# Mutating a minibinder against ADP-ribose pyrophosphatase

The target is ADP-ribose pyrophosphatase from Eubacteriales, an enzyme that hydrolyses ADP-ribose.

Target sequence: MLDLTEKLLQSHPIYNGRIIRVRRDEVLLPDGGHGLREVVDHPGGVGILALDDKGQVALVRQYRYAVGEHLWEIPAGKREKGEEPRITARRELHEEVGADAERWTDLGTLIASPGCYAERLYLYKAEGLTFTRQHLDEDEFLEVRFFPFEEVVEKCLNGQLQDAKTVAVVLKAKVLREKSGL

Starting 71-residue binder: GLKPEDFYGGDLYSLVVYDADDGNIWYFIQFRAKSLDVAEEFAQQKADELRAEYPEVNNVARLDYEAPAPQ

The predicted pose of the binder on its target:
Amino acid sequence: MLDLTEKLLQSHPIYNGRIIRVRRDEVLLPDGGHGLREVVDHPGGVGILALDDKGQVALVRQYRYAVGEHLWEIPAGKREKGEEPRITARRELHEEVGADAERWTDLGTLIASPGCYAERLYLYKAEGLTFTRQHLDEDEFLEVRFFPFEEVVEKCLNGQLQDAKTVAVVLKAKVLREKSGL
Amino acid sequence: GLKPEDFYGGDLYSLVVYDADDGNIWYFIQFRAKSLDVAEEFAQQKADELRAEYPEVNNVARLDYEAPAPQ
Repeated sequence: MLDLTEKLLQSHPIYNGRIIRVRRDEVLLPDGGHGLREVVDHPGGVGILALDDKGQVALVRQYRYAVGEHLWEIPAGKREKGEEPRITARRELHEEVGADAERWTDLGTLIASPGCYAERLYLYKAEGLTFTRQHLDEDEFLEVRFFPFEEVVEKCLNGQLQDAKTVAVVLKAKVLREKSGL
Repeated sequence: GLKPEDFYGGDLYSLVVYDADDGNIWYFIQFRAKSLDVAEEFAQQKADELRAEYPEVNNVARLDYEAPAPQ
């Protein structure tokens, strides 16, 4: 077991935006050498596999400017500073789907791009949905659609869904169901 | 038919498509449309799409007016 920790020597802030912060760090490598690390800081977020009483999955469709495409994804959103991820998940499910859930299962943490992007995503399964009056004054426009679970699994397998957190959580849930058995 | 410009600068609507037999929601969007006729045509289009994909589900549209166009 080798300790490969790199130690911060000096940090240079490059950009301080509304959502991300970019820094360039000089680090001490495990062999005593110096390295350069470019890091995008992000507050992190959540992703929610929301299932209705028929086992259907809620997906949202939105334009993702960074890739120039409309994508279908699980409901997701950023953490507010200091916010516990479970609280974020309840808030985002309400805002995007107009729902609350009676049962929440922690599905672990996803790190999508650890080479330079310091985002952590906390994944949850939400069941026992109840639909409440939605918060409808957001300037974001989301299509929300429910799909049978096995249809969503197939979309992950055939590449129709491209969003990493969505593919990861759906396929994880599929495998977990199979391990539970009957 | 519906054109992209029909959905800019108009009144705000919400559309829910749901299974009339059990109340389960299948589709939701909040959107602007230039007229009620545009919003109704869009609502019917979405209900028809879902009925074609899932013929055994009695999906129906509910369209609600939410707010006037911005000044």

The site centres on an exposed target strand, Glu143 to Phe147, which pairs with the binder's second strand. All structures and outcomes here are computed, not measured. Each mutant is built on the current lead, initially the starting binder. Mutated residues are the binder's, and the partners they touch are the target's.

## p.Phe28Tyr/p.Leu50Tyr

Phe28 rests against Gln134 and Val144, Leu50 against Arg145. Is predicted binding better, or not?

Result: Not; it is worse. Tyr28 keeps its contacts and Tyr50 hydrogen-bonds to Arg145, but binder Lys46 loses its salt bridge to Glu143. The larger residue 50 may displace its neighbours.

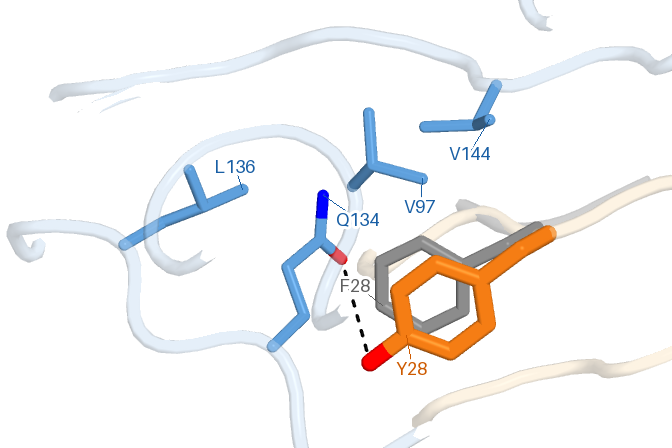
p.Phe28Tyr near Gln134 and Val144, with the old side chain gray, the new orange and target residues blue. These views use one predicted model apiece and draw its polar contacts as dashes; some don't hold up in repeat predictions, and the text doesn't count them.

## p.Lys46Arg/p.Leu50Glu/p.Tyr54Asn

Lys46 pairs with Glu143, Leu50 touches Arg145, and Tyr54 meets Pro148 and Glu151. How does predicted binding compare with the current lead's?

Result: Far worse, with no reliable pose. Losing leucine and tyrosine may strip away nonpolar packing.

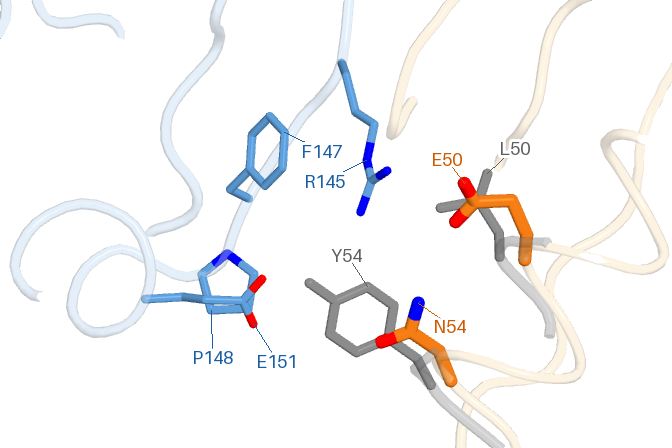
p.Leu50Glu/p.Tyr54Asn overlaid on the earlier pose, near Arg145, Pro148 and Glu151.

## p.Gln30Asp/p.Lys46Thr

Gln30 touches Leu136; Lys46 pairs with Glu143. Is this mutant predicted to be affinity-enhancing, affinity-reducing or neutral?

Result: Strongly affinity-reducing. Asp30 gains a salt bridge to Arg133 and a backbone bond to Leu142, but short, uncharged Thr46 loses Glu143, possibly the costlier change.

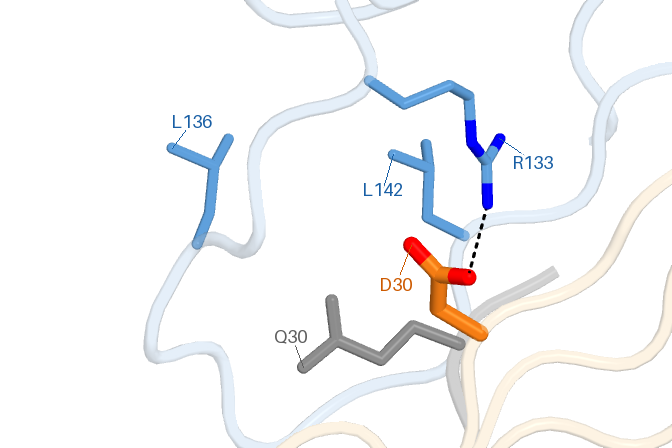
p.Gln30Asp near Arg133, Leu136 and Leu142.

## p.Leu12Tyr/p.Asn24Asp/p.Phe31Glu

Leu12 has no stable partner, Asn24 hydrogen-bonds to Asp53, and Phe31 grazes Phe141. Would these mutations make modelled binding worse or better?

Result: Much worse, and the placement is uncertain. Asp24 might repel target Asp53, while Glu31 might disturb the binder's fold.

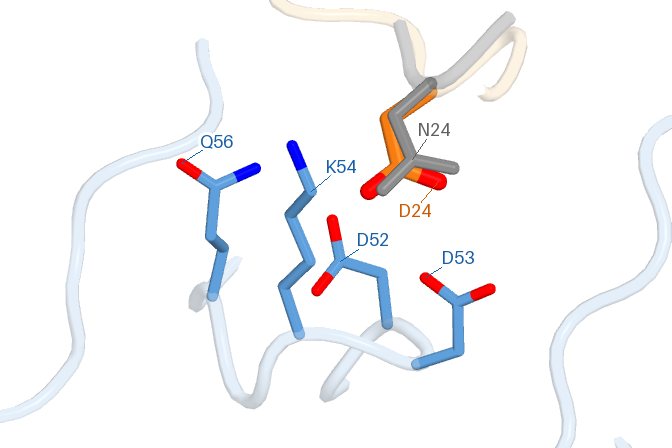
p.Asn24Asp overlaid on the earlier pose, near Asp52, Asp53 and Lys54.

## p.Lys3Thr/p.Asp37Glu/p.Asp64Glu

None of the original residues touches the target consistently. Do these mutations hurt predicted binding?

Result: No, they help, and this becomes the current lead. Only Glu64 reaches the target, forming a salt bridge with Arg133. Its extra methylene plausibly supplies the reach, though its effect is not isolated.

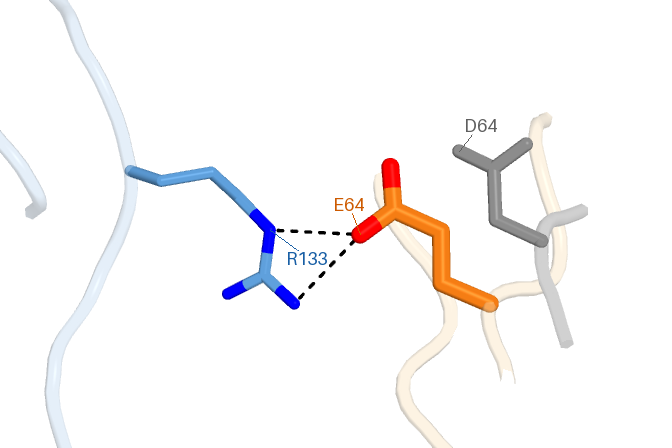
p.Asp64Glu beside Arg133.

## p.Tyr27Phe/p.Tyr54Gln

Tyr27 hydrogen-bonds to Glu143, Tyr54 now to Arg145, and both lean on that arginine. Is computed binding better, or not?

Result: Not; it is far worse, without a dependable pose. Losing one tyrosine's hydroxyl and the other's ring may loosen the hold on the target strand.

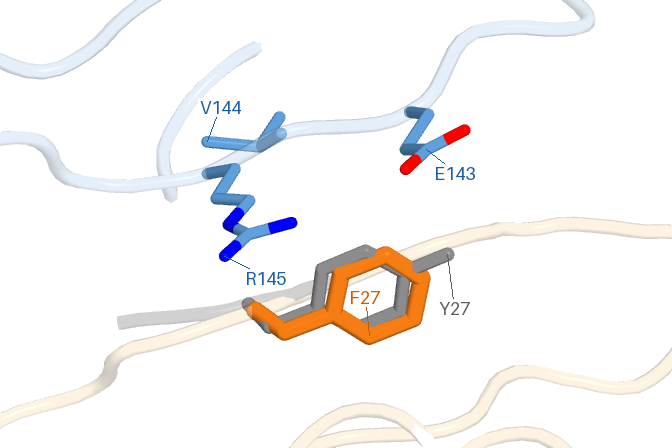
p.Tyr27Phe near Glu143 and Arg145.

## p.Asp19Glu/p.Asn24Phe/p.Tyr54Glu

Asp19 pairs with target Lys54, Asn24 touches Phe131, and Tyr54 holds Arg145. How does expected binding compare with the current lead's?

Result: Much worse. No trustworthy pose emerges to explain it, though Glu54 might be repelled by target Glu151.

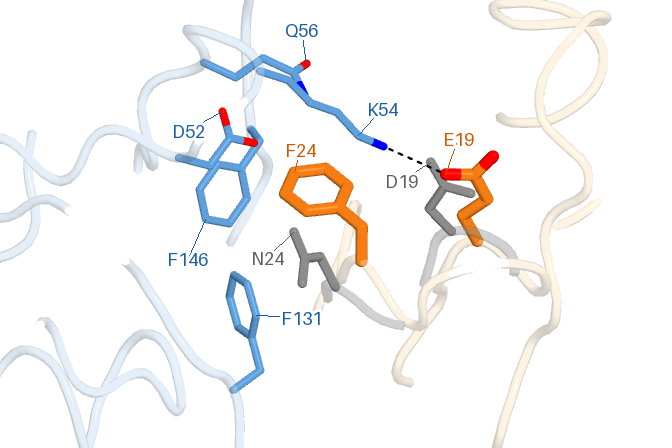
p.Asp19Glu/p.Asn24Phe near Lys54, Phe131 and Phe146.

## p.Glu53Lys/p.Tyr54Met

Glu53 forms a salt bridge with Arg145, which Tyr54 also holds. Does predicted affinity rise, fall or stay level?

Result: It falls sharply, and the pose is unresolved. Lys53 probably repels the arginine, and methionine cannot replace tyrosine's hydroxyl.

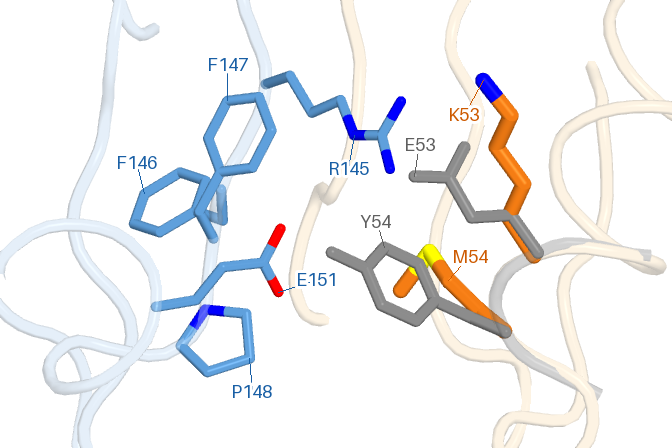
p.Glu53Lys/p.Tyr54Met overlaid on the earlier pose, near Arg145 and Glu151.

## p.Tyr27Phe/p.Tyr54Ala

These tyrosines hydrogen-bond to Glu143 and Arg145, respectively. Would replacing them make modelled binding worse or better?

Result: Far worse. Phe27 still lies against both target residues but loses its hydrogen bond, and Ala54 has no lasting contact. One ring's packing appears insufficient.

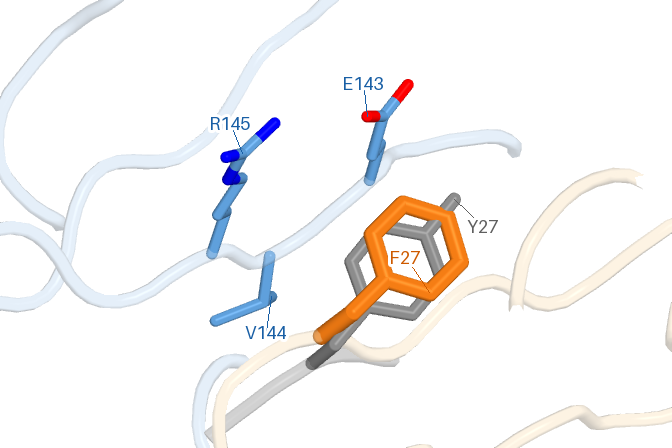
p.Tyr27Phe alongside Glu143, Val144 and Arg145.

## p.Phe28Leu/p.Ile29Thr

Phe28 touches Gln134, Leu136 and Val144; Ile29 touches Glu143. Do these mutations hurt predicted binding?

Result: No, they help, making this the current lead. The binder shifts, Leu28 trades Leu136 for Phe131, and Thr29 hydrogen-bonds to the Leu142 backbone. Threonine suits strands and adds a hydroxyl, while leucine may fit more snugly; either could explain the gain.

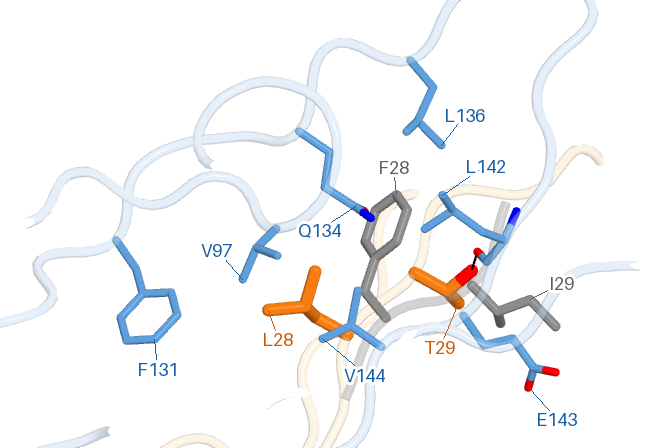
p.Phe28Leu/p.Ile29Thr near Phe131, Leu142, Glu143 and Val144.

## p.Trp26Tyr/p.Leu28Ala/p.Tyr54Glu

Trp26 touches Gln56, Leu28 nestles among Phe131, Gln134 and Val144, and Tyr54 again meets Pro148 and Glu151. Is predicted binding better, or not?

Result: Not; it is much worse. Tyr26 adds a hydrogen bond to target Lys54, but Ala28 keeps only its backbone bond and Glu54 sits near Glu151. Lost packing and repulsion probably both contribute.

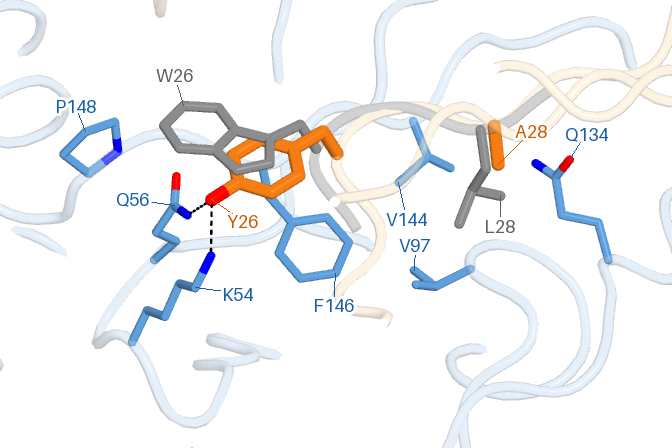
p.Trp26Tyr/p.Leu28Ala near Lys54, Gln56 and Val144.

## p.Tyr27Pro/p.Gln30Leu

Tyr27 holds Glu143 and Arg145; Gln30 now hydrogen-bonds with Gln134. How does computed binding compare with the current lead's?

Result: Far worse, with no convincing pose. Proline lacks a backbone NH and probably distorts the pairing strand.

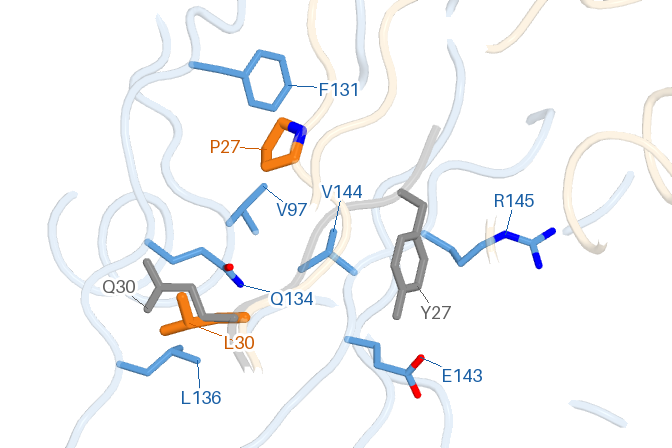
p.Tyr27Pro/p.Gln30Leu overlaid on the earlier pose, near Gln134, Glu143 and Arg145.

## p.Thr29Ile/p.Gln30Met

Thr29 bonds to the Leu142 backbone, Gln30 to Gln134. Is this mutant predicted to be affinity-enhancing, affinity-reducing or neutral?

Result: Strongly affinity-reducing. Ile29 only packs against Glu143, while Met30 moves to Leu142. The missing hydroxyl may let this end of the strand slip.

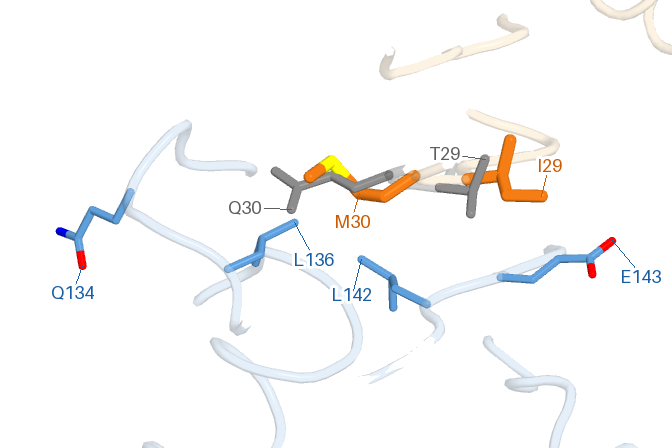
p.Thr29Ile/p.Gln30Met near Gln134, Leu142 and Glu143.

## p.Ile25Met/p.Trp26Phe/p.Gln30Asn

Ile25 touches Phe131 and Phe146, Trp26 touches Gln56, and Gln30 holds Gln134. Would these mutations make modelled binding worse or better?

Result: Much worse. Met25 adds Val97, Phe26 loses Gln56, and Asn30 bonds to the Leu136 and Asp137 backbones. The binder shifts and its Glu64 bridge to Arg133 breaks, suggesting a poorer overall fit.

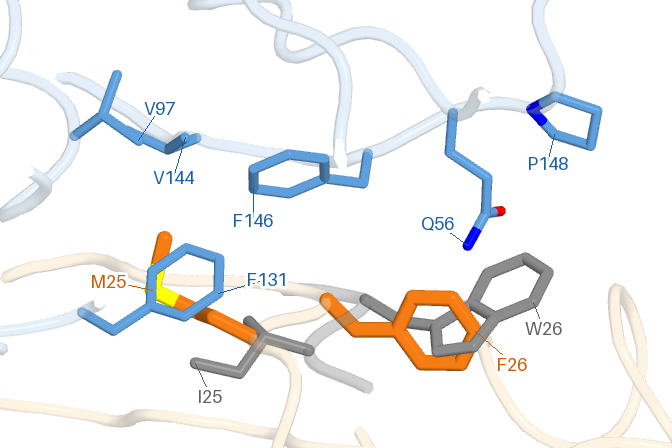
p.Ile25Met/p.Trp26Phe near Gln56, Val97, Phe131 and Phe146.

## p.Leu28Phe/p.Leu50Phe/p.Arg62Leu

Leu28 touches Phe131, Gln134 and Val144, Leu50 touches Arg145, and Arg62 has no regular partner. Do these mutations hurt predicted binding?

Result: Yes, they hurt. Phe28 trades Phe131 for Val97. Phe50 keeps Arg145, but binder Tyr27 loses it, as happened with Tyr50, suggesting that rings at 50 crowd it out.

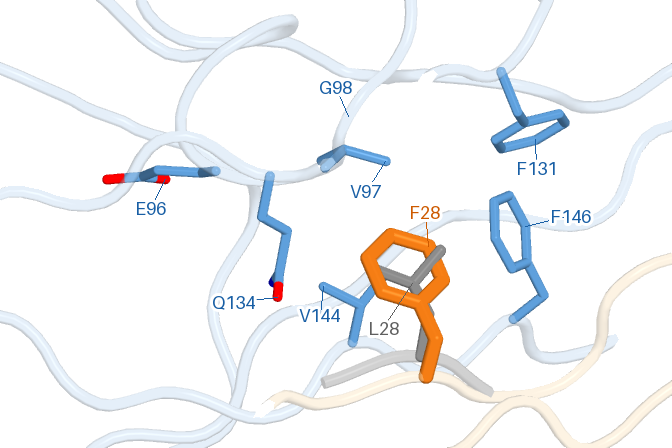
p.Leu28Phe near Val97, Phe131, Gln134 and Val144.

## p.Phe7Leu/p.Leu28Phe/p.Thr29Val

Phe7 has no persistent target contact, Leu28 touches Phe131, Gln134 and Val144, and Thr29 bonds to Leu142. Is expected binding better, or not?

Result: Not; it is far worse. Phe28 trades Phe131 for Leu136, and Val29 loses the hydrogen bond. Valine resembles threonine in shape, which again hints that the hydroxyl matters.

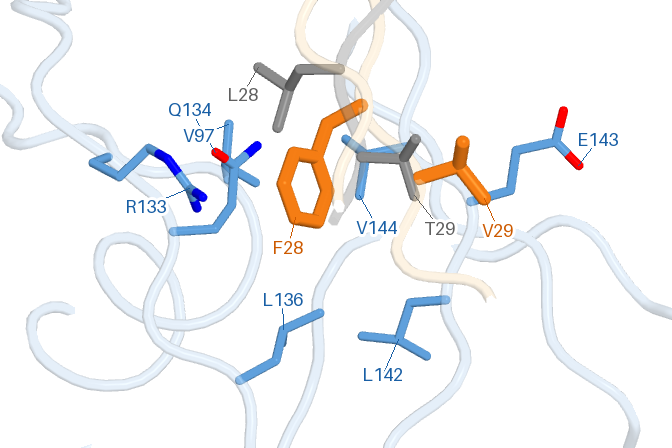
p.Leu28Phe/p.Thr29Val near Leu136, Leu142 and Val144.

## p.Asp22Trp/p.Trp26Tyr/p.Glu66Arg

Asp22 pairs with target Lys54, Trp26 touches Gln56, and Glu66 pairs with Arg133. How does predicted binding compare with the current lead's?

Result: Much worse. Tyr26 keeps its contacts, but Trp22 only brushes Lys54 and Arg66 faces Arg133. Losing the salt bridges and adding repulsion is the likely cause.

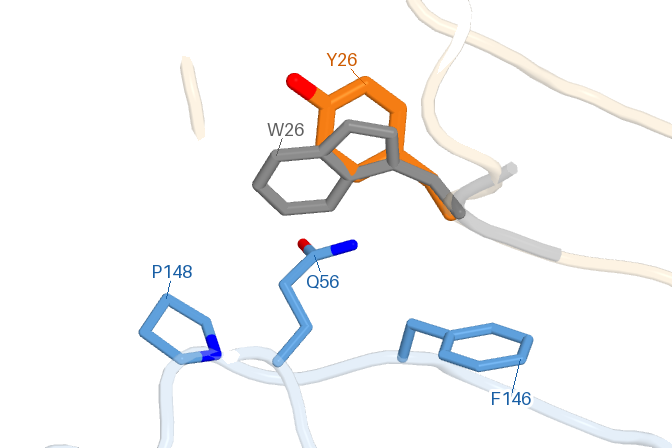
p.Trp26Tyr near Gln56, Phe146 and Pro148.

## p.Gln30Met/p.Asn59Phe

Gln30 holds Gln134 through backbone and side chain; Asn59 has no settled partner. Does predicted affinity rise, fall or stay level?

Result: It stays about level, and the current lead stands. Met30 keeps the backbone bond and packing with Gln134, so glutamine's amide seems dispensable. That points to p.Thr29Ile as the likelier problem in the earlier Met30 mutant.

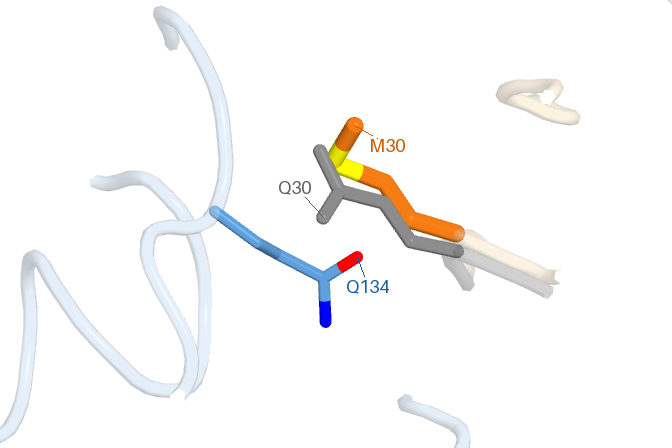
p.Gln30Met beside Gln134.

## What the target wants

The best design carries p.Lys3Thr/p.Phe28Leu/p.Ile29Thr/p.Asp37Glu/p.Asp64Glu. It is predicted to bind far better than the start, with a confidently modelled interface.

Final sequence: GLTPEDFYGGDLYSLVVYDADDGNIWYLTQFRAKSLEVAEEFAQQKADELRAEYPEVNNVARLEYEAPAPQ

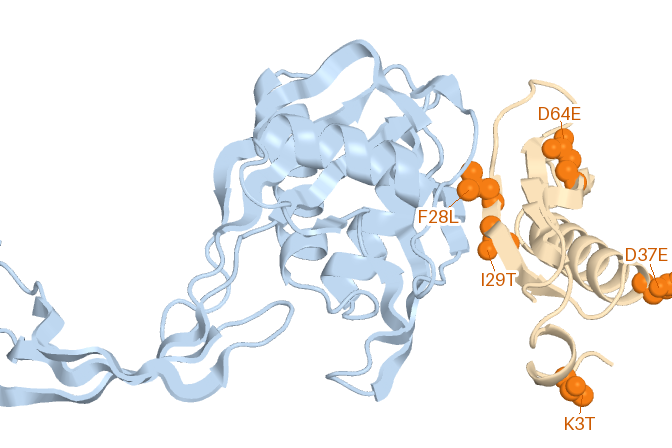
The final complex, with the target pale blue, the binder pale orange and mutated side chains as orange spheres.

The predictions favor an intact strand in which binder Trp26 and Leu28 pair with the backbones of target Phe146 and Val144. They favor nonpolar residues at 25 and 28 against Phe131, a hydroxyl at 29 for the Leu142 backbone, and glutamine or methionine at 30 against Gln134.

Around that strand, they favor binder Tyr27 and Lys46 for target Glu143, Leu50 and Glu53 for Arg145, and Tyr54 by Pro148 and Glu151. Acidic residues suit position 22, facing target Lys54, and positions 64 and 66, facing Arg133.

They disfavor proline in the strand, alanine at 28, rings at 50, replacing Tyr27 or Tyr54, and positive charges facing the target's arginines. Every mutant combines mutations, so these single-position preferences remain inferences.